The target is a KTSC domain-containing protein from Acidobacteriota, a short chain that may be one domain of a longer protein. The binder is a nanobody, whose three variable loops, CDR1, CDR2 and CDR3, do most of the touching. Every structure and every outcome below is a model's prediction; nothing here has been measured in a laboratory.

Target sequence: MPSTVIAAMHYDAASHVLTIVYRGKRGVYHYFEVPPEEYAAFRAATSKGTYLNEIFKPKGYLFERQKASASG

Starting nanobody: QVQLVESGGGLAKPGGSLRLSCVATGTLDLILGMGWYRQAPGKDRELVAEIDSNGKTKYADSVKGRFTISRDDAKNAVYLQMSDLKSEDTAVYYCNIRDYRYRSGRWTRYDYWGQGTRVTVSS

Co-folded model of the target and the binder:
């Protein structure tokens, strides 16, 4: 999934947590209560950056940024 | 271990008011949201109101302008102020707390529900 913004995504179907590893210094974000159908659409998007900015972010999912710590 | 204690339900007349309270006992970690749901006889449970950790609220269309949700994080409590009550508000009201816990590199979701408090609106 090449993107200028997103380095990796992981979805935990049991907890409905979408983890996004952003390129650069933005870091790792855990988005909570993301429906499976949202992840499926995001994963399938032709442009992950466009989906993120125009569809995903406006939905306002709560999140926690993973703090930089040893071998987190 | 975590228990939700609801109070404030009862009988009201149309146009009246009630205030529901829900207090969590036990240890919670990351409370993403707190809310109130209701279930009338013969109907599915529906969302009434919810409030997230940033204070953002969401209401069912049928209660907008009449009900107000609030939370007190120091007490792990959520409240529903119900005003201008109508017969269609008659239901059992359930509080819900959505807690996430970070363990062994993973976030695990826990949903806690109260046992329900009955609200009856009749003339």
């Amino acid at each position: 999934m090449p993107s200028t913004v997103i380095a990796a995504m992981h979805y935990d179907a049991a907890s409905h947590v979408l983890t996004i590893v952003y390129r650069g210094k933005r870091g790792v974000y855990h988005y909570f209560e993301v429906p499976p159908e949202e992840y499926a659409a995001f994963r399938a998007a032709t442009s992950k950056g466009t989906y993120l900015n125009e569809i995903f972010k406006p939905k306002g999912y709560l999140f926690e940024r993973q703090k930089a710590s040893a071998s987190g | 271990q975590v228990q939700l204690v609801e109070s404030g339900g009862g009988l009201a007349k149309p146009g009246g008011s009630l205030r529901l309270s829900c207090v969590a006992t036990g240890t919670l970690d990351l409370i993403l949201g707190m809310g109130w749901y209701r279930q009338a006889p013969g109907k599915d449970r529906e969302l009434v109101a919810e409030i997230d950790s940033n204070g953002k609220t969401k209401y069912a269309d049928s209660v907008k302008g009449r009900f107000t949700i609030s939370r007190d994080d120091a007490k792990n409590a959520v409240y529903l102020q119900m005003s201008d009550l109508k017969s269609e508000d008659t239901a059992v009201y359930y509080c819900n707390i959505r807690d996430y816990r970070y363990r062994s590199g993973r976030w695990t979701r826990y949903d806690y529900w109260g046992q329900g408090t009955r609200v009856t609106v009749s003339s």

Residues are numbered in sequence along each chain, not by an antibody scheme.

The site on the target mixes greasy and acidic surface. Phe32 and Val17 lie in strands and Leu62 in a loop, giving the binder something hydrophobic to cover. Glu33, in a loop, and Glu64, in a strand, bring negative charge. Ser15 sits in a loop and His30 in a strand. In the starting model, the nanobody's Leu30 and Leu32 (CDR1) and Asp52 (CDR2) lean on the greasy part, while Arg98, Tyr100, Trp107 and Arg109 (CDR3) reach the rest. Each round changes the running best, which is the starting design at first.

## Round 1: S53G

What happens when Ser53, in CDR2, is cut back to glycine, the smallest residue?

Predicted binding is unchanged, and the running best stays as it is. Ser53 only grazes the target's Leu62, and Gly53 does the same. The likely reason is that a small side chain with so little contact has little to lose.

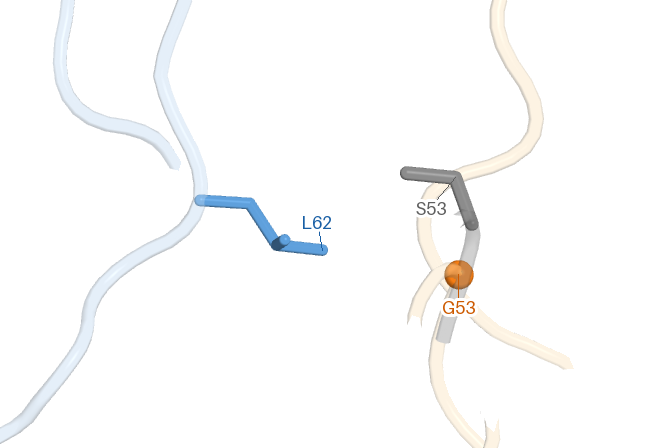
Close-up of S53G with the target's Leu62; the old side chain is gray, the new one orange and the target blue. Only one of the repeated predictions is pictured each time, with dashes for its possible hydrogen bonds; a bond that most other predictions lack is treated as absent in the text.

## Round 2: L32F

Leu32 sits in CDR1. Does a larger, aromatic phenylalanine serve better there?

The mutation ranks worse and is dropped. Leu32 rests against the target's Phe32 and Leu62, a greasy side chain on greasy neighbors. Phe32 of the binder is just as hydrophobic, but the model doesn't place it reliably, so its contacts can't be read. Its extra bulk may be what fits poorly, since polarity hardly changes.

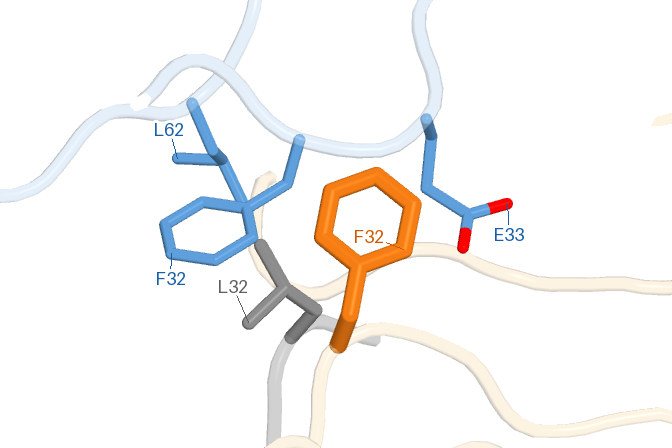
Close-up of L32F with the target's Phe32, Glu33 and Leu62.

## Round 3: Y100L

Tyr100 is in CDR3. Can leucine, which is greasy but has neither a ring nor a hydroxyl, take its place?

It is disfavored by the calculation, so Tyr100 stays. The tyrosine's side chain hydrogen-bonds to the backbone of the target's Ser15 and lies against Val17, Phe32 and Glu33. Leucine can't make that hydrogen bond with its side chain, which probably counts against it. The position of Leu100 is too uncertain to say which other contacts survive.

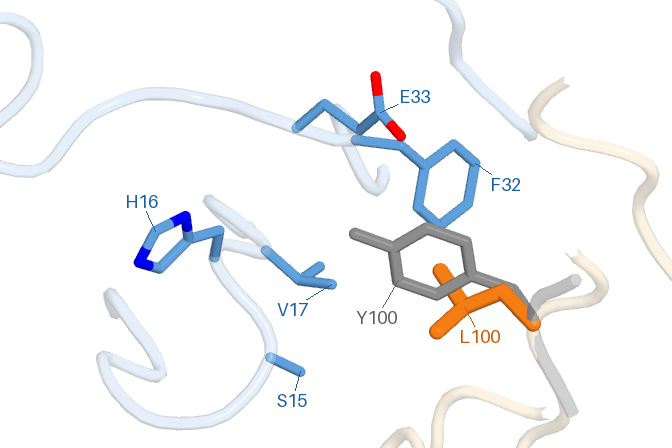
Close-up of Y100L with the target's Ser15, His16, Val17, Phe32 and Glu33.

## Round 4: Y100N

If leucine lacks polarity, what about asparagine, which can hydrogen-bond but is much smaller than tyrosine?

Computed binding goes down again, and the running best is kept. Tyr100 offers the target both a polar group for Ser15 and a broad ring for Val17 and Phe32. Asparagine keeps some polarity but gives up the ring, a plausible reason for the loss. As with leucine, the modelled placement is too unsure to list new contacts.

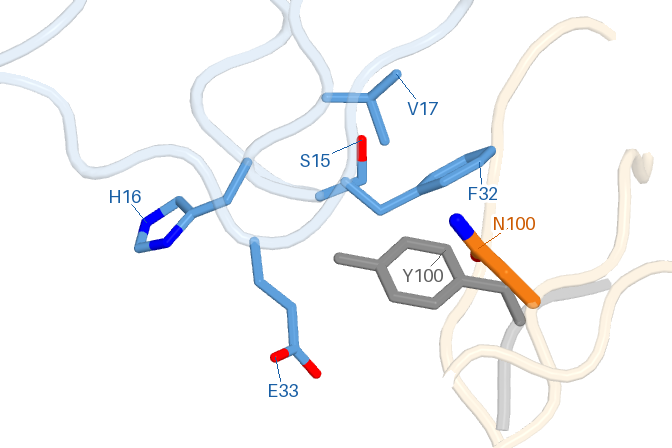
Close-up of Y100N with the target's Ser15, His16, Val17, Phe32 and Glu33.

## Round 5: R106H/W107M/R109K

Three neighbors in CDR3 change together: Arg106 to histidine, Trp107 to methionine and Arg109 to lysine. Does the loop tolerate it?

The set ranks worse, and none of it is carried forward. Arg106 makes only slight contact with the target's Asp12. Trp107 does more: its side chain covers His30, Phe32 and Glu64, while its backbone hydrogen-bonds to Ser15. Arg109 forms a salt bridge with Glu33. The replacements have no dependable modelled positions. Losing the broad tryptophan ring may hurt, but the round can't separate the three mutations.

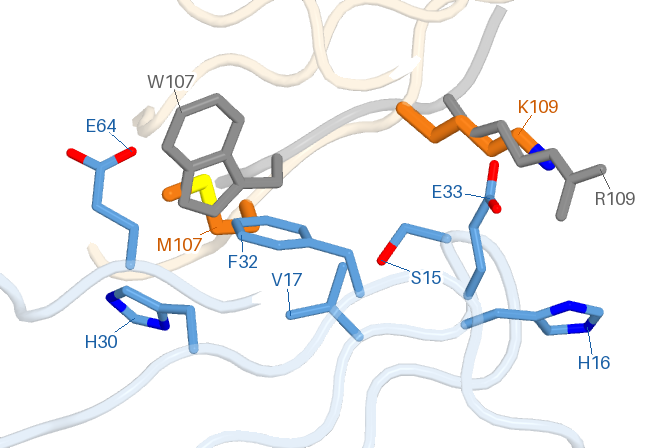
Close-up of W107M and R109K with the target's Ser15, His16, Val17, His30, Phe32, Glu33 and Glu64.

## Round 6: L32I

Back in CDR1, Leu32 becomes isoleucine, of the same size and greasiness but branched differently. Can so small a change matter?

It is favored by the calculation, and Ile32 enters the running best. Leu32 touches the target's Phe32 and Leu62; Ile32 keeps both and also meets Glu33. The different branching probably suits this spot a little better, letting a side chain of equal size cover more of the target.

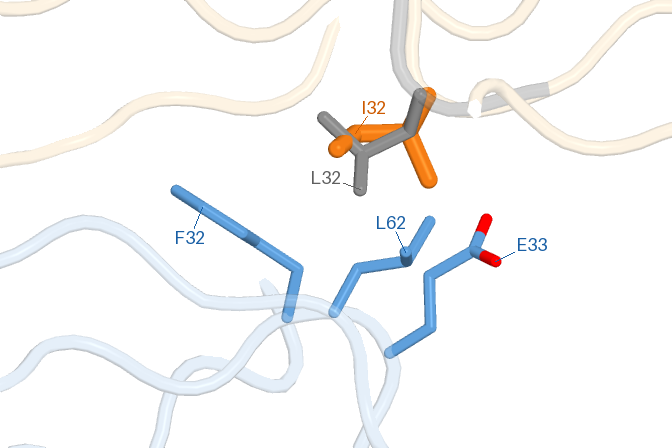
Close-up of L32I with the target's Phe32, Glu33 and Leu62.

## Round 7: L30R/N54L/Y100L

Now one mutation falls in each loop: Leu30 to arginine in CDR1, Asn54 to leucine in CDR2 and Tyr100 to leucine in CDR3. What does the combination do?

Computed binding goes down by a wide margin, and all three are discarded. Leu30 sits on the target's Phe32 and Glu64, Asn54 just reaches Leu62, and Tyr100 makes its hydrogen bond to the Ser15 backbone alongside its contacts with Val17, Phe32 and Glu33. No replacement is placed reliably. Y100L already ranks worse alone, so it may contribute here, but the shares of L30R and N54L remain unknown.

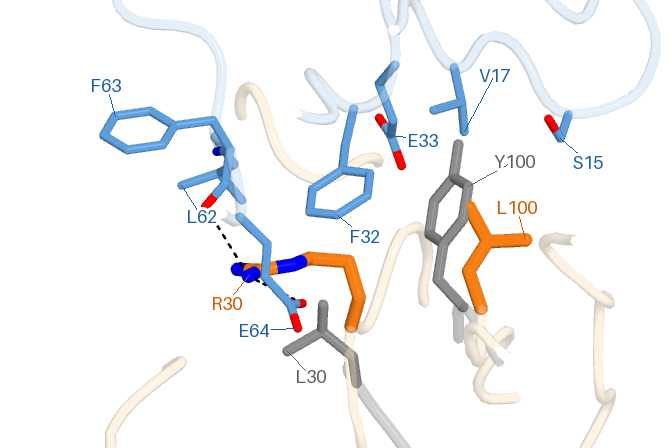
Close-up of Y100L and L30R with the target's Ser15, Val17, Phe32, Glu33, Leu62, Phe63 and Glu64.

## Round 8: I32R/S53W/Y100F

With acidic residues nearby, could Ile32 become arginine, while Ser53 becomes tryptophan and Tyr100 becomes phenylalanine?

Predicted binding is reduced, and the running best doesn't move. Arg32 still touches the target's Phe32 and Leu62 but no longer Glu33, so its positive charge finds no modelled partner. Trp53, for all its size, meets Leu62 as lightly as serine does. Phe100 keeps the contacts with Val17, Phe32 and Glu33 but loses the hydrogen bond to Ser15, as expected without a hydroxyl. That loss is a likely factor, though the round doesn't isolate it.

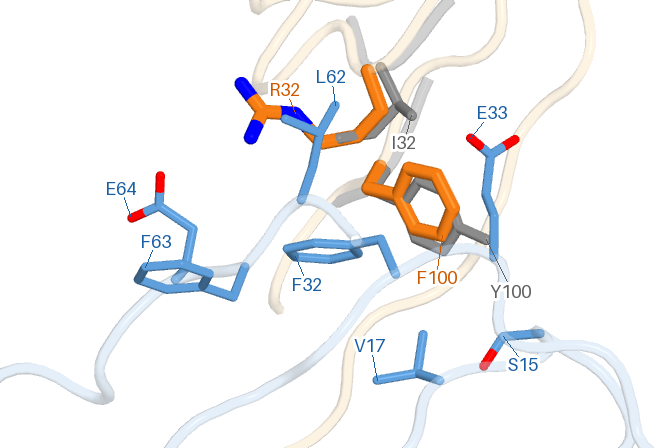
Close-up of Y100F and I32R with the target's Ser15, Val17, Phe32, Glu33, Leu62, Phe63 and Glu64.

## Round 9: D52N

Asp52, in CDR2, becomes asparagine: nearly the same size, but without the negative charge. Does the charge matter?

The design with Asn52 ranks better and becomes the running best. Both side chains rest on the target's Leu62, so the listed contacts don't explain the gain. One possible reason is charge: a negative group gains nothing from a greasy leucine and is unwelcome near an acidic surface.

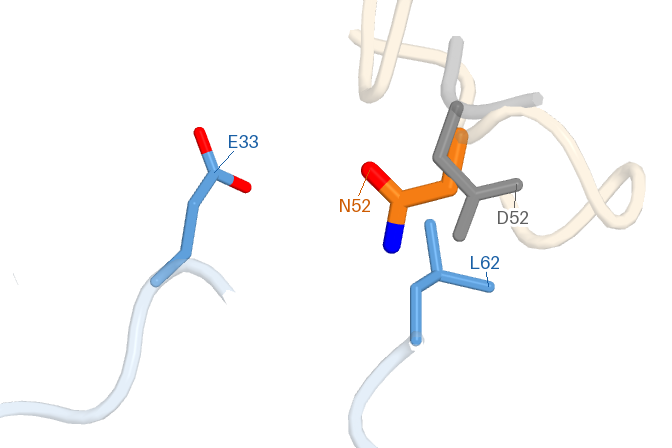
Close-up of D52N with the target's Glu33 and Leu62.

## Round 10: R98Q

Arg98 opens the CDR3 contacts. Can glutamine, long and polar but uncharged, stand in for it?

It is strongly disfavored by the calculation, and Arg98 is kept. The arginine lies against the target's Glu33 and forms a salt bridge with it. Glutamine has no charge to offer an acidic partner, which probably explains much of the drop. Where Gln98 settles is not predicted with any confidence.

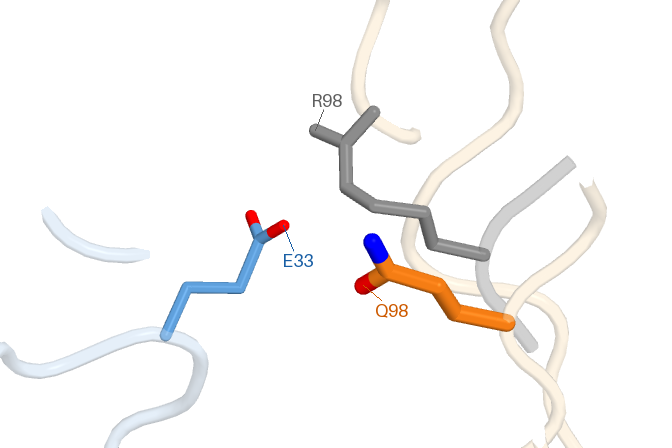
Close-up of R98Q with the target's Glu33.

## Round 11: Y102W

Tyr102, also in CDR3, is exchanged for tryptophan, a larger aromatic. Is there use for the extra surface?

Predicted binding is improved, and Trp102 joins the running best. Tyr102 only skims the target's His30 and Gln66, the latter in a loop. Trp102 settles firmly against both. The larger ring system likely covers what tyrosine leaves partly open.

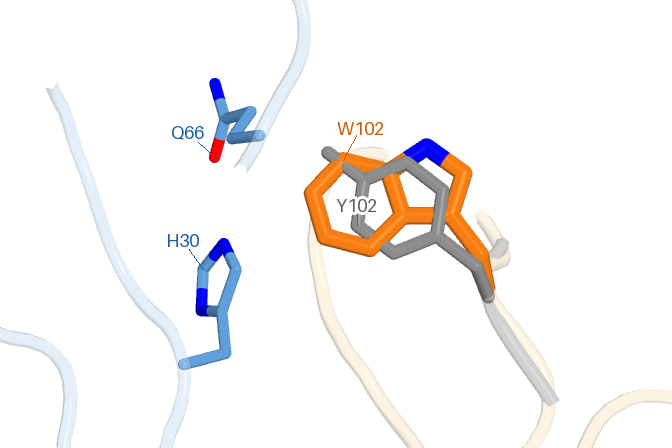
Close-up of Y102W with the target's His30 and Gln66.

## Round 12: G33R/K56R/R101V

Gly33 in CDR1 and Lys56 in CDR2 both become arginine, while Arg101 in CDR3 becomes valine. None has a steady contact with the target beforehand. What can they add?

Together they rank better, and all three are carried forward. The binder's new Arg33 forms a salt bridge with the target's Glu33, and the side chain of Arg56 hydrogen-bonds to the backbone of Gly60, in a loop. Val101 still touches nothing steadily. Arg109 gives up its own salt bridge with Glu33, so the gain has a cost. The added charge opposite Glu33 is a plausible help, but the three are not tested apart here.

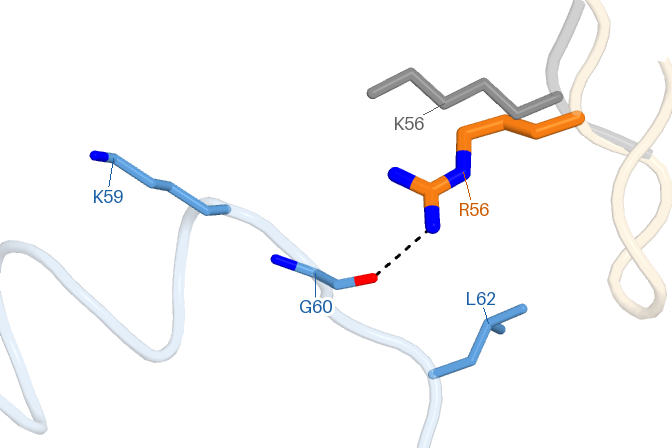
Close-up of K56R with the target's Lys59, Gly60 and Leu62.

## Round 13: I32Y/R33E/Y100F

What if Ile32 becomes tyrosine, Arg33 becomes glutamate and Tyr100 becomes phenylalanine?

Computed binding goes down sharply, and the running best stands. Before the change, Ile32 covers the target's Phe32, Glu33 and Leu62, Arg33 holds its salt bridge with Glu33, and Tyr100 bonds to the Ser15 backbone while touching Ser15, Val17 and Phe32. The new side chains have no trustworthy positions. A glutamate facing the target's glutamate would be expected to repel it, but the blame can't be divided among the three.

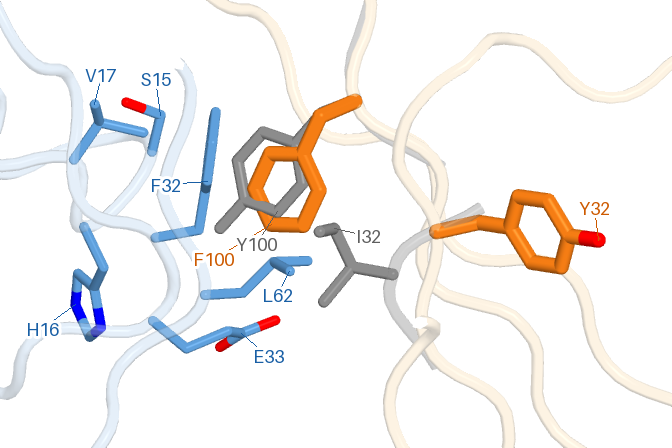
Close-up of Y100F and I32Y with the target's Ser15, His16, Val17, Phe32, Glu33 and Leu62.

## Round 14: R33I

Arg33 is now changed alone, to isoleucine. How much does the arginine itself contribute?

The mutation ranks worse, so Arg33 remains. Ile33 still touches the target's Glu33 but can't form a salt bridge with it. Other residues partly make up for this: Tyr100 gains a hydrogen bond to Glu33, and Arg109 regains its salt bridge there. Meanwhile, Arg98 loses its close packing against Glu33, and Tyr100 its contact with Ser15. A greasy side chain is probably a poor match for an acid, and the compensation falls short.

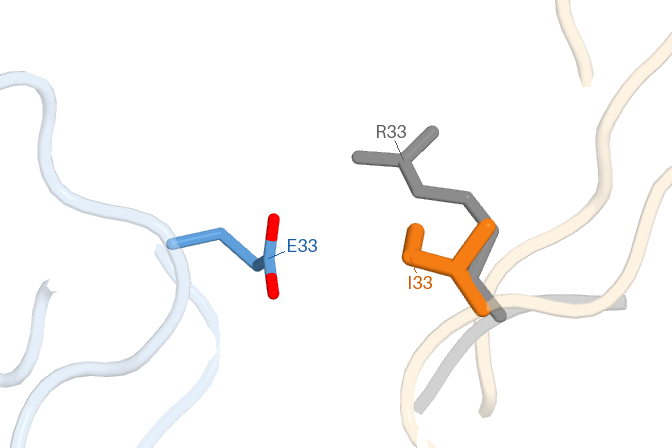
Close-up of R33I with the target's Glu33.

## Round 15: L30I/Y100R/R109H

Leu30 becomes isoleucine, Tyr100 arginine and Arg109 histidine. Does this mix of mild and drastic changes hold up?

It ranks far worse, and nothing is kept. Leu30 covers the target's Phe32 and Glu64, Tyr100 has its Ser15 hydrogen bond and its contacts with Ser15, Val17 and Phe32, and Arg109 now rests on Ser15. None of the replacements is placed with confidence. Arginine lacks tyrosine's aromatic ring, a possible cause, but the three changes can't be told apart.

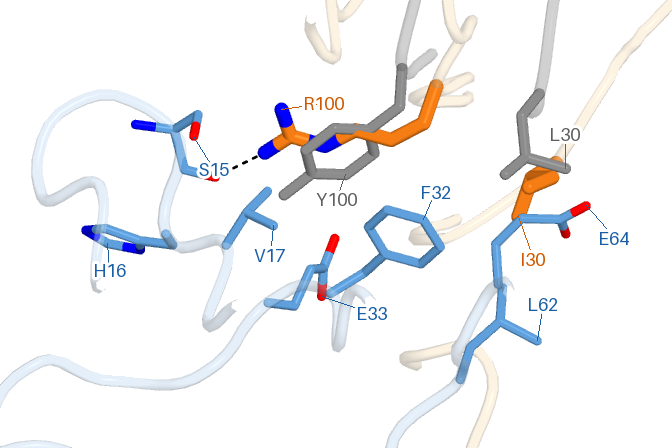
Close-up of Y100R and L30I with the target's Ser15, His16, Val17, Phe32, Glu33, Leu62 and Glu64.

## Round 16: R109T

Arg109 no longer has its salt bridge in the running best. Can the much smaller threonine replace it?

Predicted binding is greatly reduced, and Arg109 stays. The arginine lies on the target's Ser15, which Thr109 only brushes. Trp107 picks up contact with Val17, but Arg98 loses its packing on Glu33 and Tyr100 its contact with Ser15. Threonine is shorter and uncharged, which likely matters, though these shifts alone don't fully account for so large a drop.

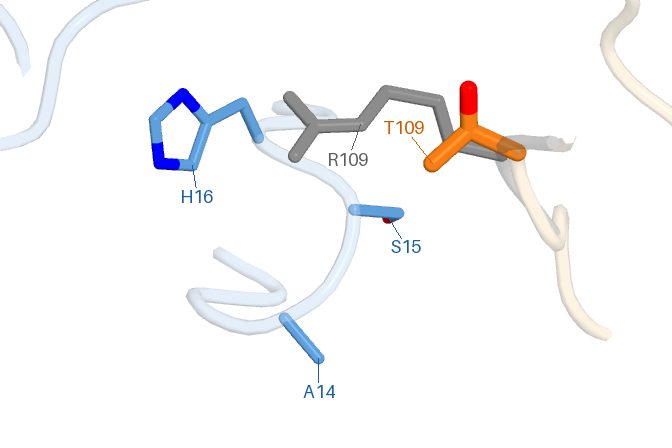
Close-up of R109T with the target's Ala14, Ser15 and His16.

## What this target wants from a binder

The overall best is the design from round 12, carrying L32I, D52N, Y102W, G33R, K56R and R101V. It ranks far better than the starting nanobody, and its modelled interface is held with moderate confidence.

Final design: QVQLVESGGGLAKPGGSLRLSCVATGTLDLIIRMGWYRQAPGKDRELVAEINSNGRTKYADSVKGRFTISRDDAKNAVYLQMSDLKSEDTAVYYCNIRDYVWRSGRWTRYDYWGQGTRVTVSS

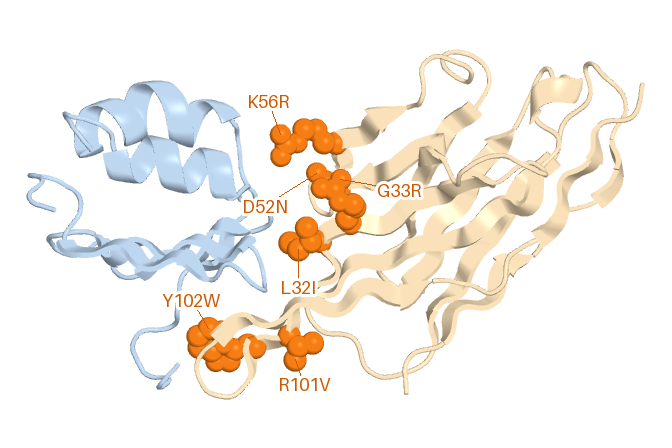
The whole final complex, with the target pale blue, the binder pale orange and the side chains that differ from the start shown as orange spheres.

The predictions favor positive charge opposite the target's Glu33. Arg98 is the clearest case, since losing its charge alone costs a great deal; Arg33 also earns its place when tested alone. Arg109 should stay arginine, although in the final model it touches Ser15 rather than pairing with Glu33.

Position 100 calls for tyrosine, whose ring meets Val17 and Phe32 while its hydroxyl bonds to the Ser15 backbone. Leucine and asparagine each fail alone, and phenylalanine and arginine appear only in losing combinations. Position 32 favors a mid-sized greasy residue, isoleucine over leucine, with phenylalanine worse; arginine and tyrosine there are tested only alongside other changes. Position 102 rewards a broad aromatic against His30 and Gln66.

At position 52, neutral asparagine is preferred to aspartate beside Leu62. Position 53 matters little when serine becomes glycine. Keeping Leu30 and Trp107 is prudent, but their replacements are never tested alone. Arg56 has a useful modelled contact with Gly60, yet its own share of the gain is unknown, as is that of Val101.

What the calculations advise against, then, is removing positive charge near Glu33, trimming Tyr100, or putting a bulkier ring at position 32.